The target is a CGNR zinc finger domain-containing protein from Actinomycetes. The site takes in the end of a helix, a short strand with the residues leading into it, and the cysteine-bearing loops beyond. The binder is a 126-residue nanobody, numbered sequentially along its chain. All structures and changes in binding described here are computed, not measured.

Target sequence: MSFAFVSGDLALDFLGTLKWRDGDQEELLSSPRDLASWALQAGVMTEPPRLSAAQFTALVELRESVYRLVKGTLAGSGWPEEDLRRVNSYADAPAPSFTLTDTGVRRHGTARSLGGEIARAAAELLSRRDELVIRECGRDDCTRIFIDRSRTGNRRWCDMEECGNRIKAAQYRARRRAQ

Starting nanobody: QVQLVESGGGLVQAGGSLRLSCAVSGRTSRVYTVGWFRQAPGKEREFVAGINWNSGSTYVADSAKGRFTISRDNAKNSVYLQMDSLKPEDTALYYCAAGNFYSGRISPTAELYDYWGQGTQVTVSS

Predicted starting complex, target first:
């Protein structure tokens, strides 16, 4: 399973686990195991959390609540109250535990602590929205959202490798067909 | 996929008024910010005013503050720049631009705007 961590923010990276949201959606979180793997790859935990089917479903709901809050920010349409409540509920959860061992630091926790880390990242992002440039990918079929921290404020694609180069490759192929 | 068409430019005497219109068409669901820029001969393109498409929140550059007002009409998919107390220094080609981004102070950075109109000329005579 290959997750992309290109958005510059933990919460936005979590939103990216559902790709192509306006088209033929690709769900990267098909099971509790996929979400546990995401938590490891994102660096939230060093051990896979144990997630029940109900906990998995609730965390996917958290993802969609964060998505609606971020879209409301982009659109200037405000934040749905239910979604804000869900994020705030998770943001109150304890952080993952840290345990120092002779081989390094173990980060371990529960579904609530995973949701808590995501919700706190979302709260930090949204509370600082006026200090940031938040944009949707410049590729028409991509719905990934990222923070543009470029010096010139001109980052157009969530990932040059996936979205920027696809546009350039398609343009190159079209020119070659036209000869 | 987003088209912007400016109108309302022309020749006006100093102290006069003009209203510019920007008609936005095509794939407007991802248009979050609309801005007006201007470029006088021999000068760099300059931000004038911007508006969040859905909320109506606005930001006006210092050079135009108190004289220019930006507004929107969602039913007509249009953004307007009302320009009052015009000065010869306001003479420029005025561009409408749209972007798929949010920034709290509506960014004056032209490179963030994905779509641009061809511009409408405003000439203010002394």
């Amino acid at each position: 399973m290959s997750f992309a961590f290109v958005s510059g923010d933990l919460a936005l990276d979590f939103l990216g686990t559902l790709k192509w949201r306006d088209g033929d959606q690709e769900e990267l979180l098909s099971s509790p195991r996929d979400l546990a793997s995401w938590a490891l790859q994102a660096g939230v935990m060093t051990e896979p959390p144990r997630l029940s089917a109900a906990q998995f479903t609730a965390l996917v709901e958290l993802r969609e609540s964060v998505y609606r809050l971020v879209k409301g920010t982009l659109a200037g349409s405000g934040w749905p109250e239910e979604d804000l409540r869900r994020v705030n509920s998770y943001a109150d959860a304890p952080a993952p535990s840290f345990t120092l061992t002779d081989t390094g630091v173990r980060r371990h926790g529960t579904a609530r602590s995973l949701g808590g880390e995501i919700a706190r990242a979302a709260a930090e992002l949204l509370s600082r929205r006026d200090e940031l440039v938040i944009r949707e990918c410049g590729r028409d079929d991509c719905t990934r959202i990222f923070i543009d921290r470029s010096r010139t404020g001109n980052r157009r694609w969530c990932d040059m490798e996936e979205c920027g180069n696809r546009i350039k490759a398609a343009q190159y192929r079209a020119r070659r067909r036209a000869q | 996929q987003v088209q912007l068409v400016e109108s309302g430019g022309g020749l006006v005497q100093a102290g006069g008024s003009l209203r510019l219109s920007c008609a936005v068409s095509g794939r407007t669901s991802r248009v979050y910010t609309v801005g007006w820029f201007r470029q006088a001969p021999g000068k760099e393109r300059e931000f004038v005013a911007g508006i969040n498409w859905n909320s109506g929140s606005t930001y006006v550059a210092d050079s135009a503050k108190g004289r220019f007002t930006i507004s929107r009409d969602n039913a007509k998919n249009s953004v307007y720049l009302q320009m009052d107390s015009l000065k010869p220094e306001d003479t420029a080609l005025y561009y409408c631009a749209a972007g798929n981004f949010y920034s709290g102070r509506i960014s004056p950075t032209a490179e963030l705007y994905d779509y641009w109109g061809q511009g409408t000329q405003v000439t203010v005579s002394s």

At the outset, the binder's CDR1 meets the target's Glu136 and the loop from Cys137 to Cys142, and CDR2 rests against target Ala75 and Gly76. CDR3 runs along the target strand from Ile134 to Glu136, with binder Asp114 pairing with target Arg135 and Arg156. Each candidate is made from the incumbent, the best design so far, and judged against it.

With Y32R applied, predicted binding is greatly reduced. The binder's Tyr32, in CDR1, hydrogen-bonds to target Lys71 and Glu136 while lying against Leu74 and Ala75. The arginine variant cannot be placed reliably on the target. Losing the ring and bringing a positive charge near Lys71 are plausible causes, and the starting design stays.

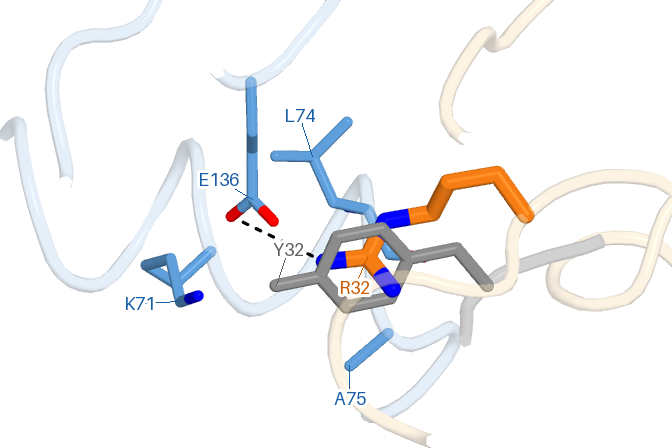
Y32R beside target Lys71, Leu74, Ala75 and Glu136, with the old side chain gray, the new one orange and target residues blue. Throughout, dashed lines are the polar contacts of just the one model drawn; the discussion ignores those that don't recur across predictions.

Against the incumbent, G104I is predicted to make a poorer binder. Gly104 in CDR3 only grazes target Arg129, Asp130 and Leu132, and with isoleucine the model finds no dependable pose. The loop may need the close approach or backbone freedom that glycine allows, so the swap is dropped.

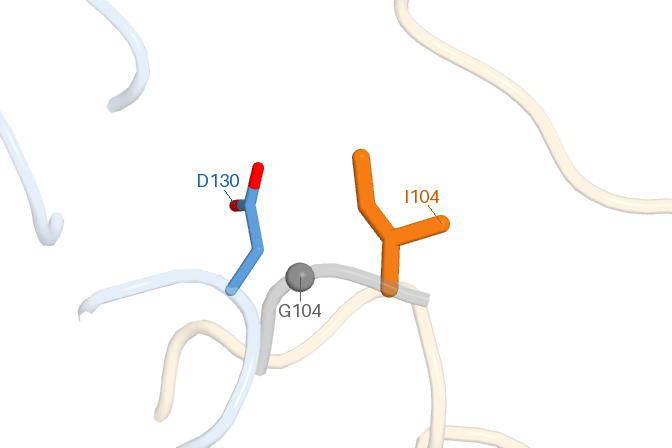
G104I beside target Asp130.

Once S55L/S103I is in the sequence, affinity is expected to be lower. Ser55 in CDR2 sits against target Gly76, and Ser103 in CDR3 brushes target Leu132 and Val133. With hydrophobic side chains at these positions the binding mode becomes uncertain. Neither swap can be singled out, and neither is kept.

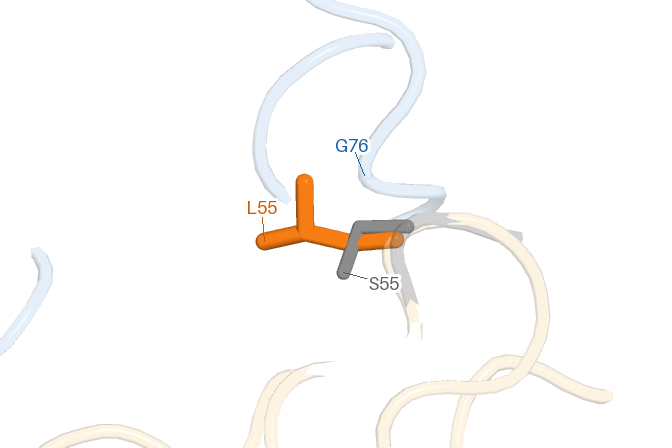
S55L beside target Gly76.

Under D114E, the modelled interaction is essentially unaffected. Asp114 in CDR3 forms salt bridges with target Arg135 and Arg156, whereas the longer glutamate simply leans on Arg156. Binder Glu111 gains a backbone hydrogen bond to that arginine, and binder Asn100 loses its bond to the backbone of target Cys137. The changes seem to cancel, and aspartate stays.

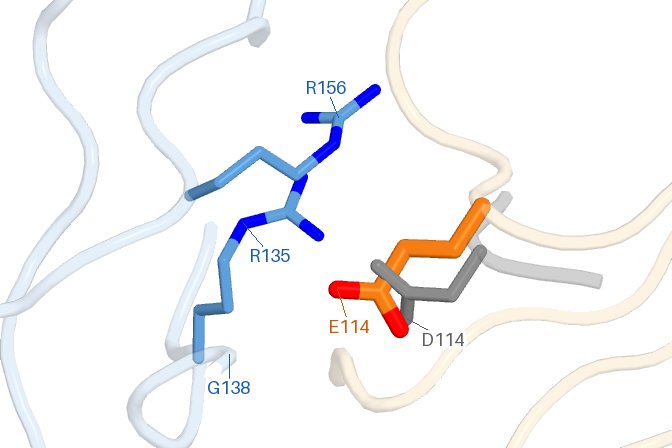
D114E with target Arg135, Gly138 and Arg156.

Variant W53R/S55R is predicted to be affinity-enhancing. In CDR2, Trp53 has no lasting contact, but Arg53 reaches target Ala75. Arg55 gives up serine's contact with target Gly76 for a salt bridge to Asp130, despite the nearby positive charge of target Arg129. Binder Asn54 moves its hydrogen bond from the backbone of target Ala75 to that of Thr73, and binder Asn100 loses some hydrogen bonding to the target strand. The new charge pair may outweigh those losses, though the swaps are not tested apart. This becomes the incumbent.

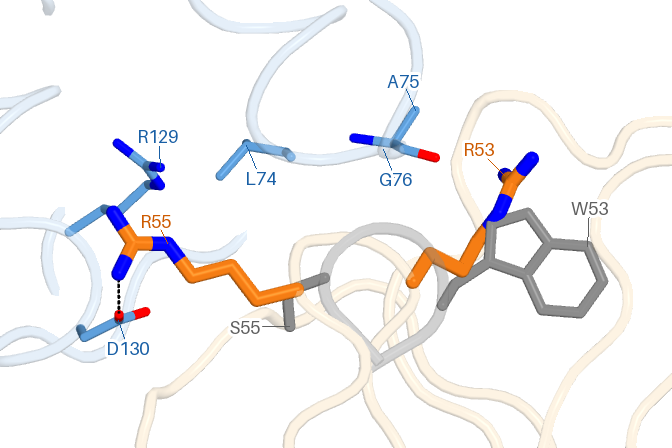
W53R/S55R near target Ala75, Gly76, Arg129 and Asp130, with the old binder superimposed on the new pose.

With R53Y/S103Y applied, binding is predicted to fall sharply. In the incumbent, Arg53 touches target Ala75 and Ser103 now touches target Val133. The double tyrosine variant yields no trustworthy complex. A rigid ring may fit poorly at either position, and the pair is set aside.

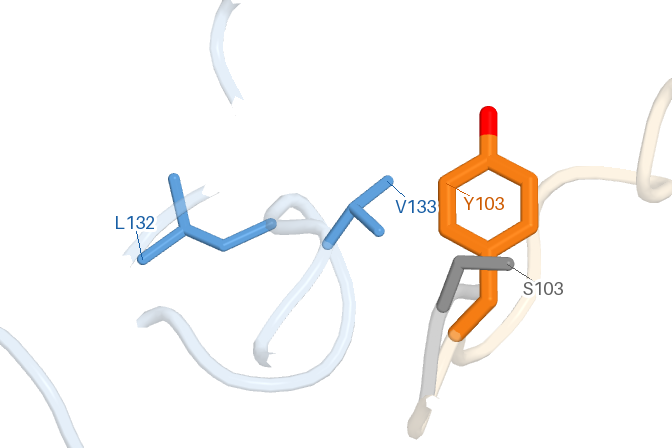
S103Y beside target Leu132 and Val133.

Against the incumbent, R30K/L112E is predicted to give a better binder. In CDR1, Lys30 keeps arginine's contact with target Glu136 and its hydrogen bonds to the backbone of Cys137, Arg139 and Cys142, but loses the Glu136 salt bridge and the bond to Asp140. In CDR3, Leu112 lies against target Asn154, while Glu112 lies against Gly153 and bonds through its backbone to Arg135. Lysine's compact charged tip may suit the target loop, or the gain may come from position 112. Both swaps are carried forward.

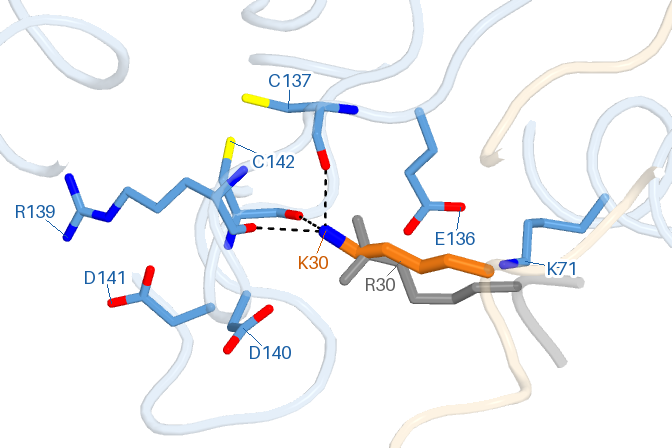
R30K with target Glu136, Cys137, Arg139, Asp140 and Cys142.

Once V34A/T58S is in the sequence, computed affinity is higher. Neither position 34 in CDR1 nor 58 in CDR2 makes steady contact with the target, before or after, so the contacts do not explain the gain. The smaller side chains might let the loops settle differently. The candidate becomes the incumbent.

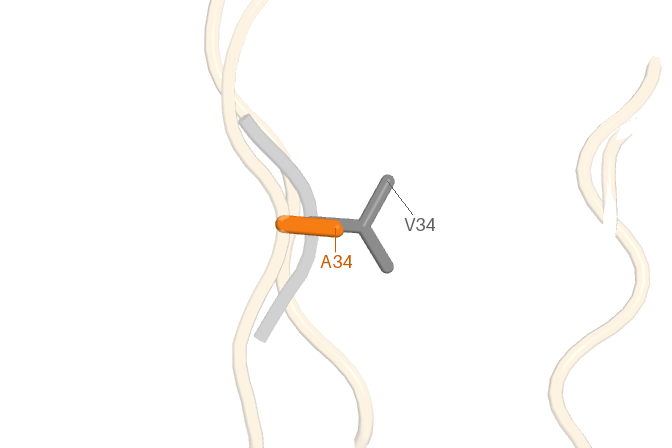
V34A, with no target residue close enough to be drawn.

Under K30R/Y32F/Y113H, the predicted interaction is strongly disfavoured. Arg30 regains the salt bridge with target Glu136 and trades a backbone partner, Arg139, for Asp140. Phe32 still lies against target Leu74 and Ala75, but has no hydroxyl to bond with Lys71 and Glu136. In CDR3, His113 makes a backbone hydrogen bond to target Arg156, which tyrosine only skims. The missing hydroxyl is a reasonable suspect, consistent with Y32R, but it is not isolated. The incumbent stands.

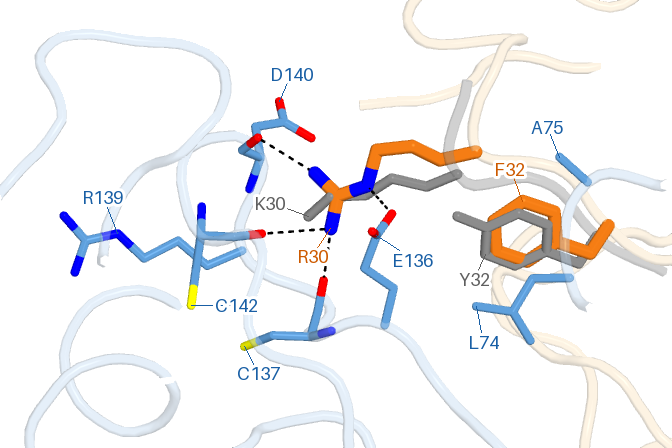
K30R/Y32F with target Leu74, Ala75, Glu136 and the loop from Cys137 to Cys142.

Variant S57R is modelled as affinity-enhancing. Ser57 in CDR2 has no sustained contact, whereas arginine is long enough to form a salt bridge with target Asp130. It also comes close to target Arg129, but the attraction apparently outweighs that repulsion. As a lone swap, it is good evidence for a positive charge here, and it is kept.

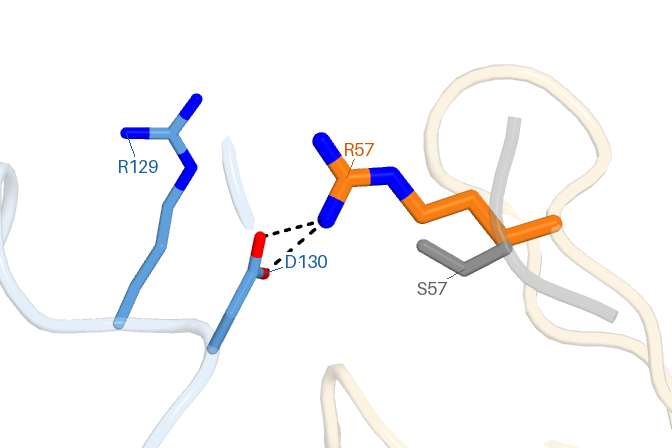
S57R with target Arg129 and Asp130.

With D114E applied to this newer incumbent, predicted binding is about maintained. Glutamate keeps the salt bridge with target Arg135 and stays against Arg156, though it no longer pairs with that residue's charge. Elsewhere, binder Arg27 gains a salt bridge with target Asp22. The extra length brings no clear benefit, and Asp114 remains.

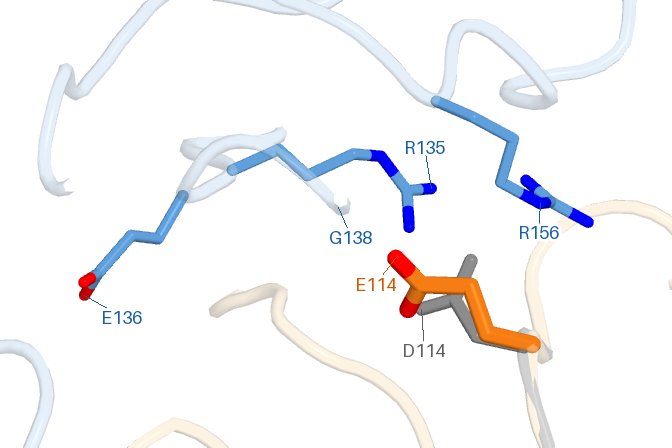
D114E with target Arg135, Glu136, Gly138 and Arg156.

Against the incumbent, S103K/D114M is predicted to leave binding much as it is. Lys103 rests on target Val133, which serine now hardly reaches. Met114 exchanges the salt bridges for nonpolar contact with target Gly138 and Arg156, and binder Asn100 recovers hydrogen bonds to target Arg135 and Glu136. Position 114 may not need its charge, or the other changes may mask the loss. The pair is not adopted.

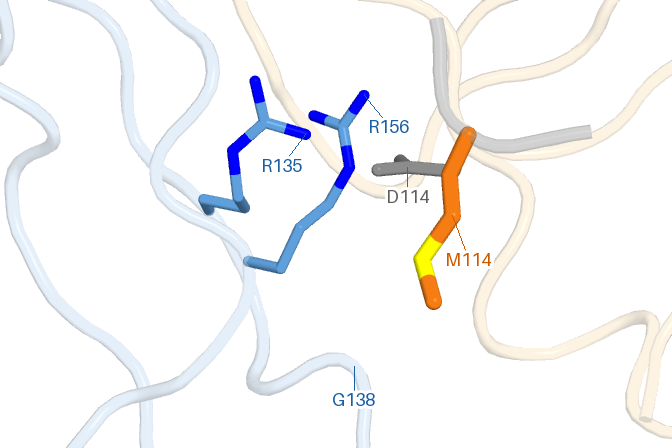
D114M with target Arg135, Gly138 and Arg156.

Once N100R is in the sequence, affinity is expected to be far lower. In CDR3, position 100 keeps its backbone pairing with target Glu136, and the arginine adds contact with Gly138. However, binder Lys30 loses its bonds to the backbone of target Cys137 and Arg139, while gaining a salt bridge with Asp22, and binder Arg27 loses packing against target Asp140. The large cation probably displaces CDR1 from the target loop, so Asn100 stays.

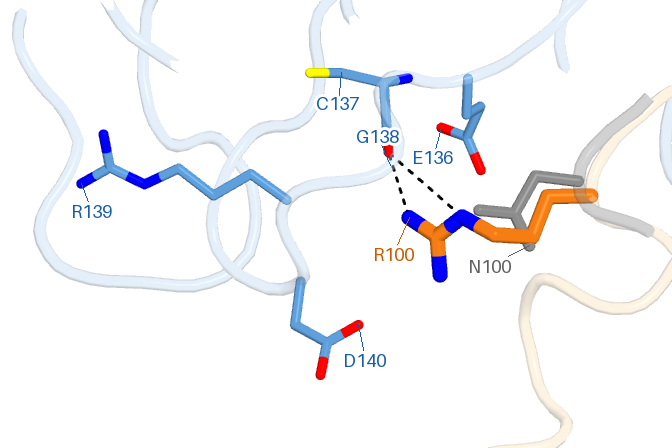
N100R beside the target stretch from Glu136 to Asp140.

Under F101A/Y113T, the computed interaction is heavily disfavoured. Phe101 in CDR3 covers target Val133 and Arg135, while alanine reaches only Arg135. Thr113 loses the backbone hydrogen bond that Tyr113 makes to target Arg156 in this incumbent. Stripping aromatic bulk probably loosens CDR3, although the share of each swap is unknown. Both rings are retained.

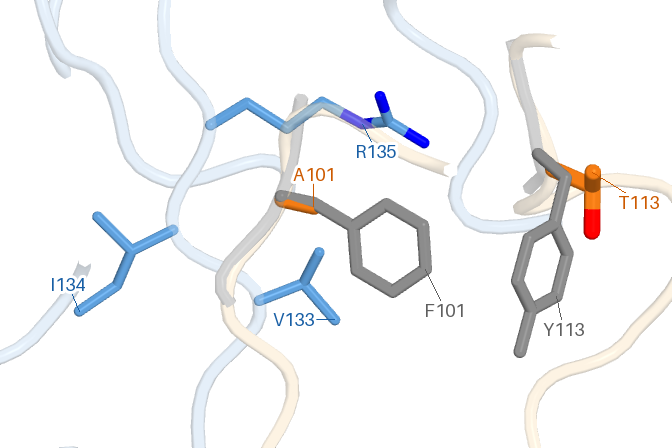
F101A/Y113T with target Val133, Ile134 and Arg135.

Variant K30R/R53W is predicted to be strongly affinity-lowering. It restores the starting residues at these positions. Arg30 again pairs with target Glu136 and bonds to the backbone of Asp140 in place of Arg139, while Trp53 only glances off target Ala75 and Gly76, giving up arginine's closer fit to Ala75. Either reversal could be responsible, but a regained salt bridge evidently does not guarantee a better prediction. Lys30 and Arg53 stay.

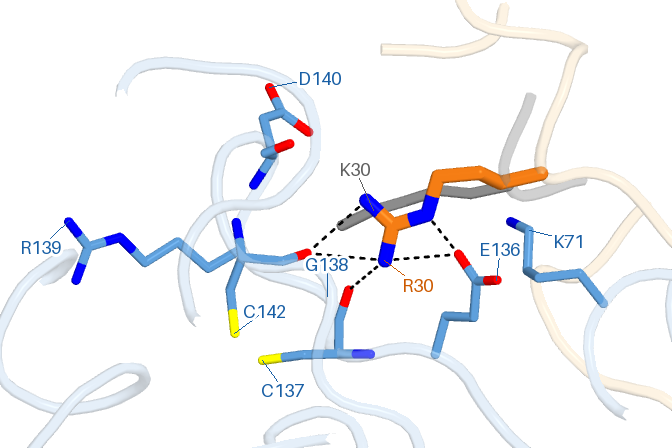
K30R with target Glu136 and the loop from Cys137 to Cys142.

With N54L/R55T applied, modelled binding is much reduced. Asn54 hydrogen-bonds to the backbone of target Thr73, which leucine's side chain cannot do, and Leu54 rests on Ala75. Arg55 by now has no persistent contact, and Thr55 touches target Gly76. Binder Arg57 also loses its salt bridge with target Asp130, suggesting that these swaps shift CDR2 as a whole. The incumbent is unchanged.

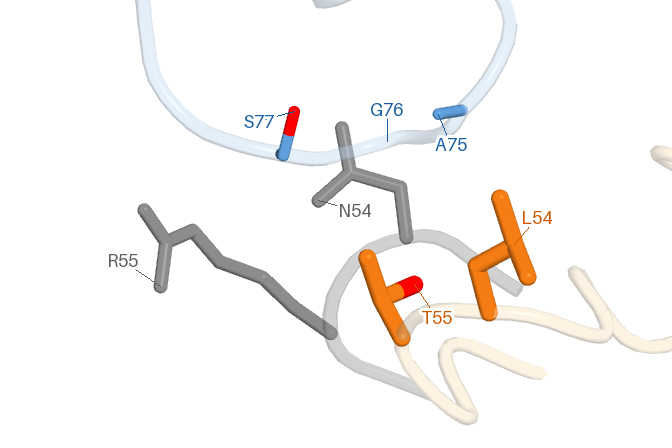
N54L/R55T near target Ala75, Gly76 and Ser77, with the old binder superimposed on the new pose.

Against the incumbent, S103K/P108K/T109S is predicted to yield a better binder. Lys103 again lays its chain against target Val133, improving on serine's faint contact. Positions 108 and 109, also in CDR3, hold no steady contact in either form, though removing proline could alter the loop's shape. Since S103K was neutral alongside D114M, it cannot take sole credit. All these swaps are carried forward.

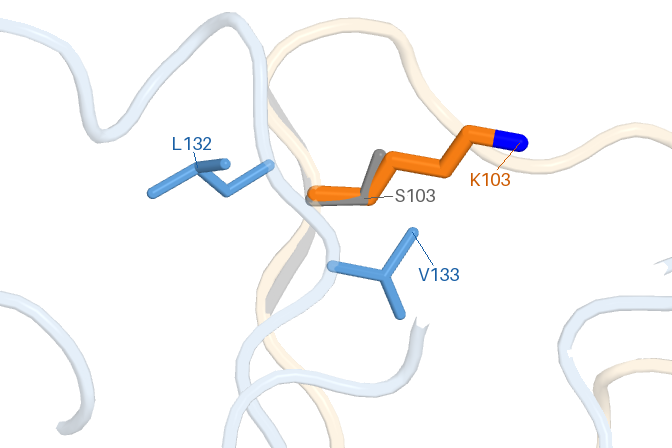
S103K beside target Leu132 and Val133.

Once E112H is in the sequence, predicted affinity is higher. Histidine keeps glutamate's backbone hydrogen bond to target Arg135 and its contact with Gly153, so the differences lie elsewhere. Binder Lys103 now touches target Glu131, and binder Gly104 pairs backbone to backbone with target Arg129, while binder Tyr102 loses its bond to target Asp130. The swap may help by reseating CDR3, and it is kept.

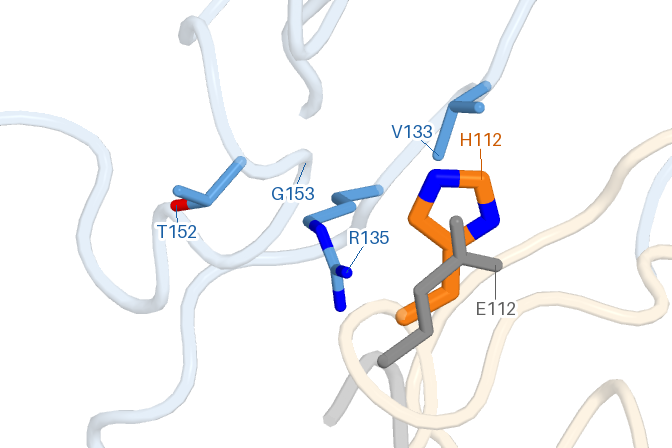
E112H with target Val133, Arg135, Thr152 and Gly153.

This candidate is the best design overall, with a confidently modelled interface and far better predicted binding than the start. It carries R30K/V34A/W53R/S55R/S57R/T58S/S103K/P108K/T109S/L112H.

Final nanobody: QVQLVESGGGLVQAGGSLRLSCAVSGRTSKVYTAGWFRQAPGKEREFVAGINRNRGRSYVADSAKGRFTISRDNAKNSVYLQMDSLKPEDTALYYCAAGNFYKGRISKSAEHYDYWGQGTQVTVSS

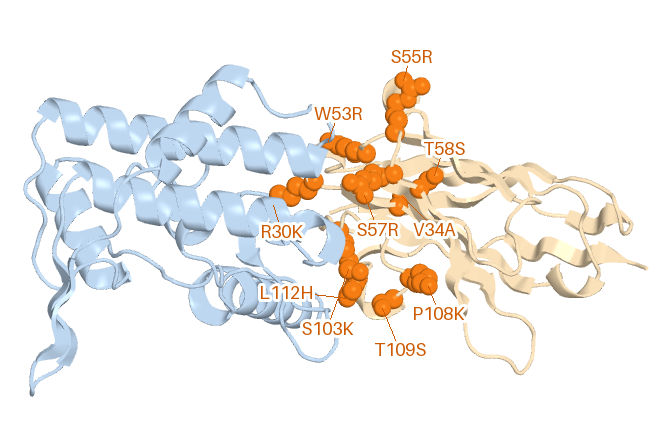
The whole final complex, with the target pale blue, the binder pale orange and side chains that differ from the start as orange spheres.

The predictions favour a binder whose CDR3 pairs with the target backbone: Asn100 with target Glu136, Tyr102 with Ile134, Gly104 with Arg129 and Arg105 with Asp130. They favour keeping asparagine at 100, glycine at 104 and an aromatic ring at 101 over target Val133 and Arg135. In CDR1, they favour Tyr32, offering a ring to target Leu74 and Ala75 and a hydroxyl to Lys71 and Glu136, together with lysine at 30 bonding to the backbone of the Cys137 loop.

Around target Asp130 and Glu131, long positive side chains are preferred, most clearly Arg57, with Lys103 and Arg105 alongside. Binder Arg53 and Asn54 appear to suit the helix end around target Ala75. Histidine is the preferred residue at binder position 112, while 114 tolerates either acid.

The predictions argue against arginine at binder positions 32 and 100, and against a bulky branched residue at 104. On weaker evidence from combined swaps, they also discourage hydrophobic or aromatic replacements at 53 to 55 and 103, a return to arginine at 30, and loss of the Tyr32 hydroxyl or the rings at 101 and 113.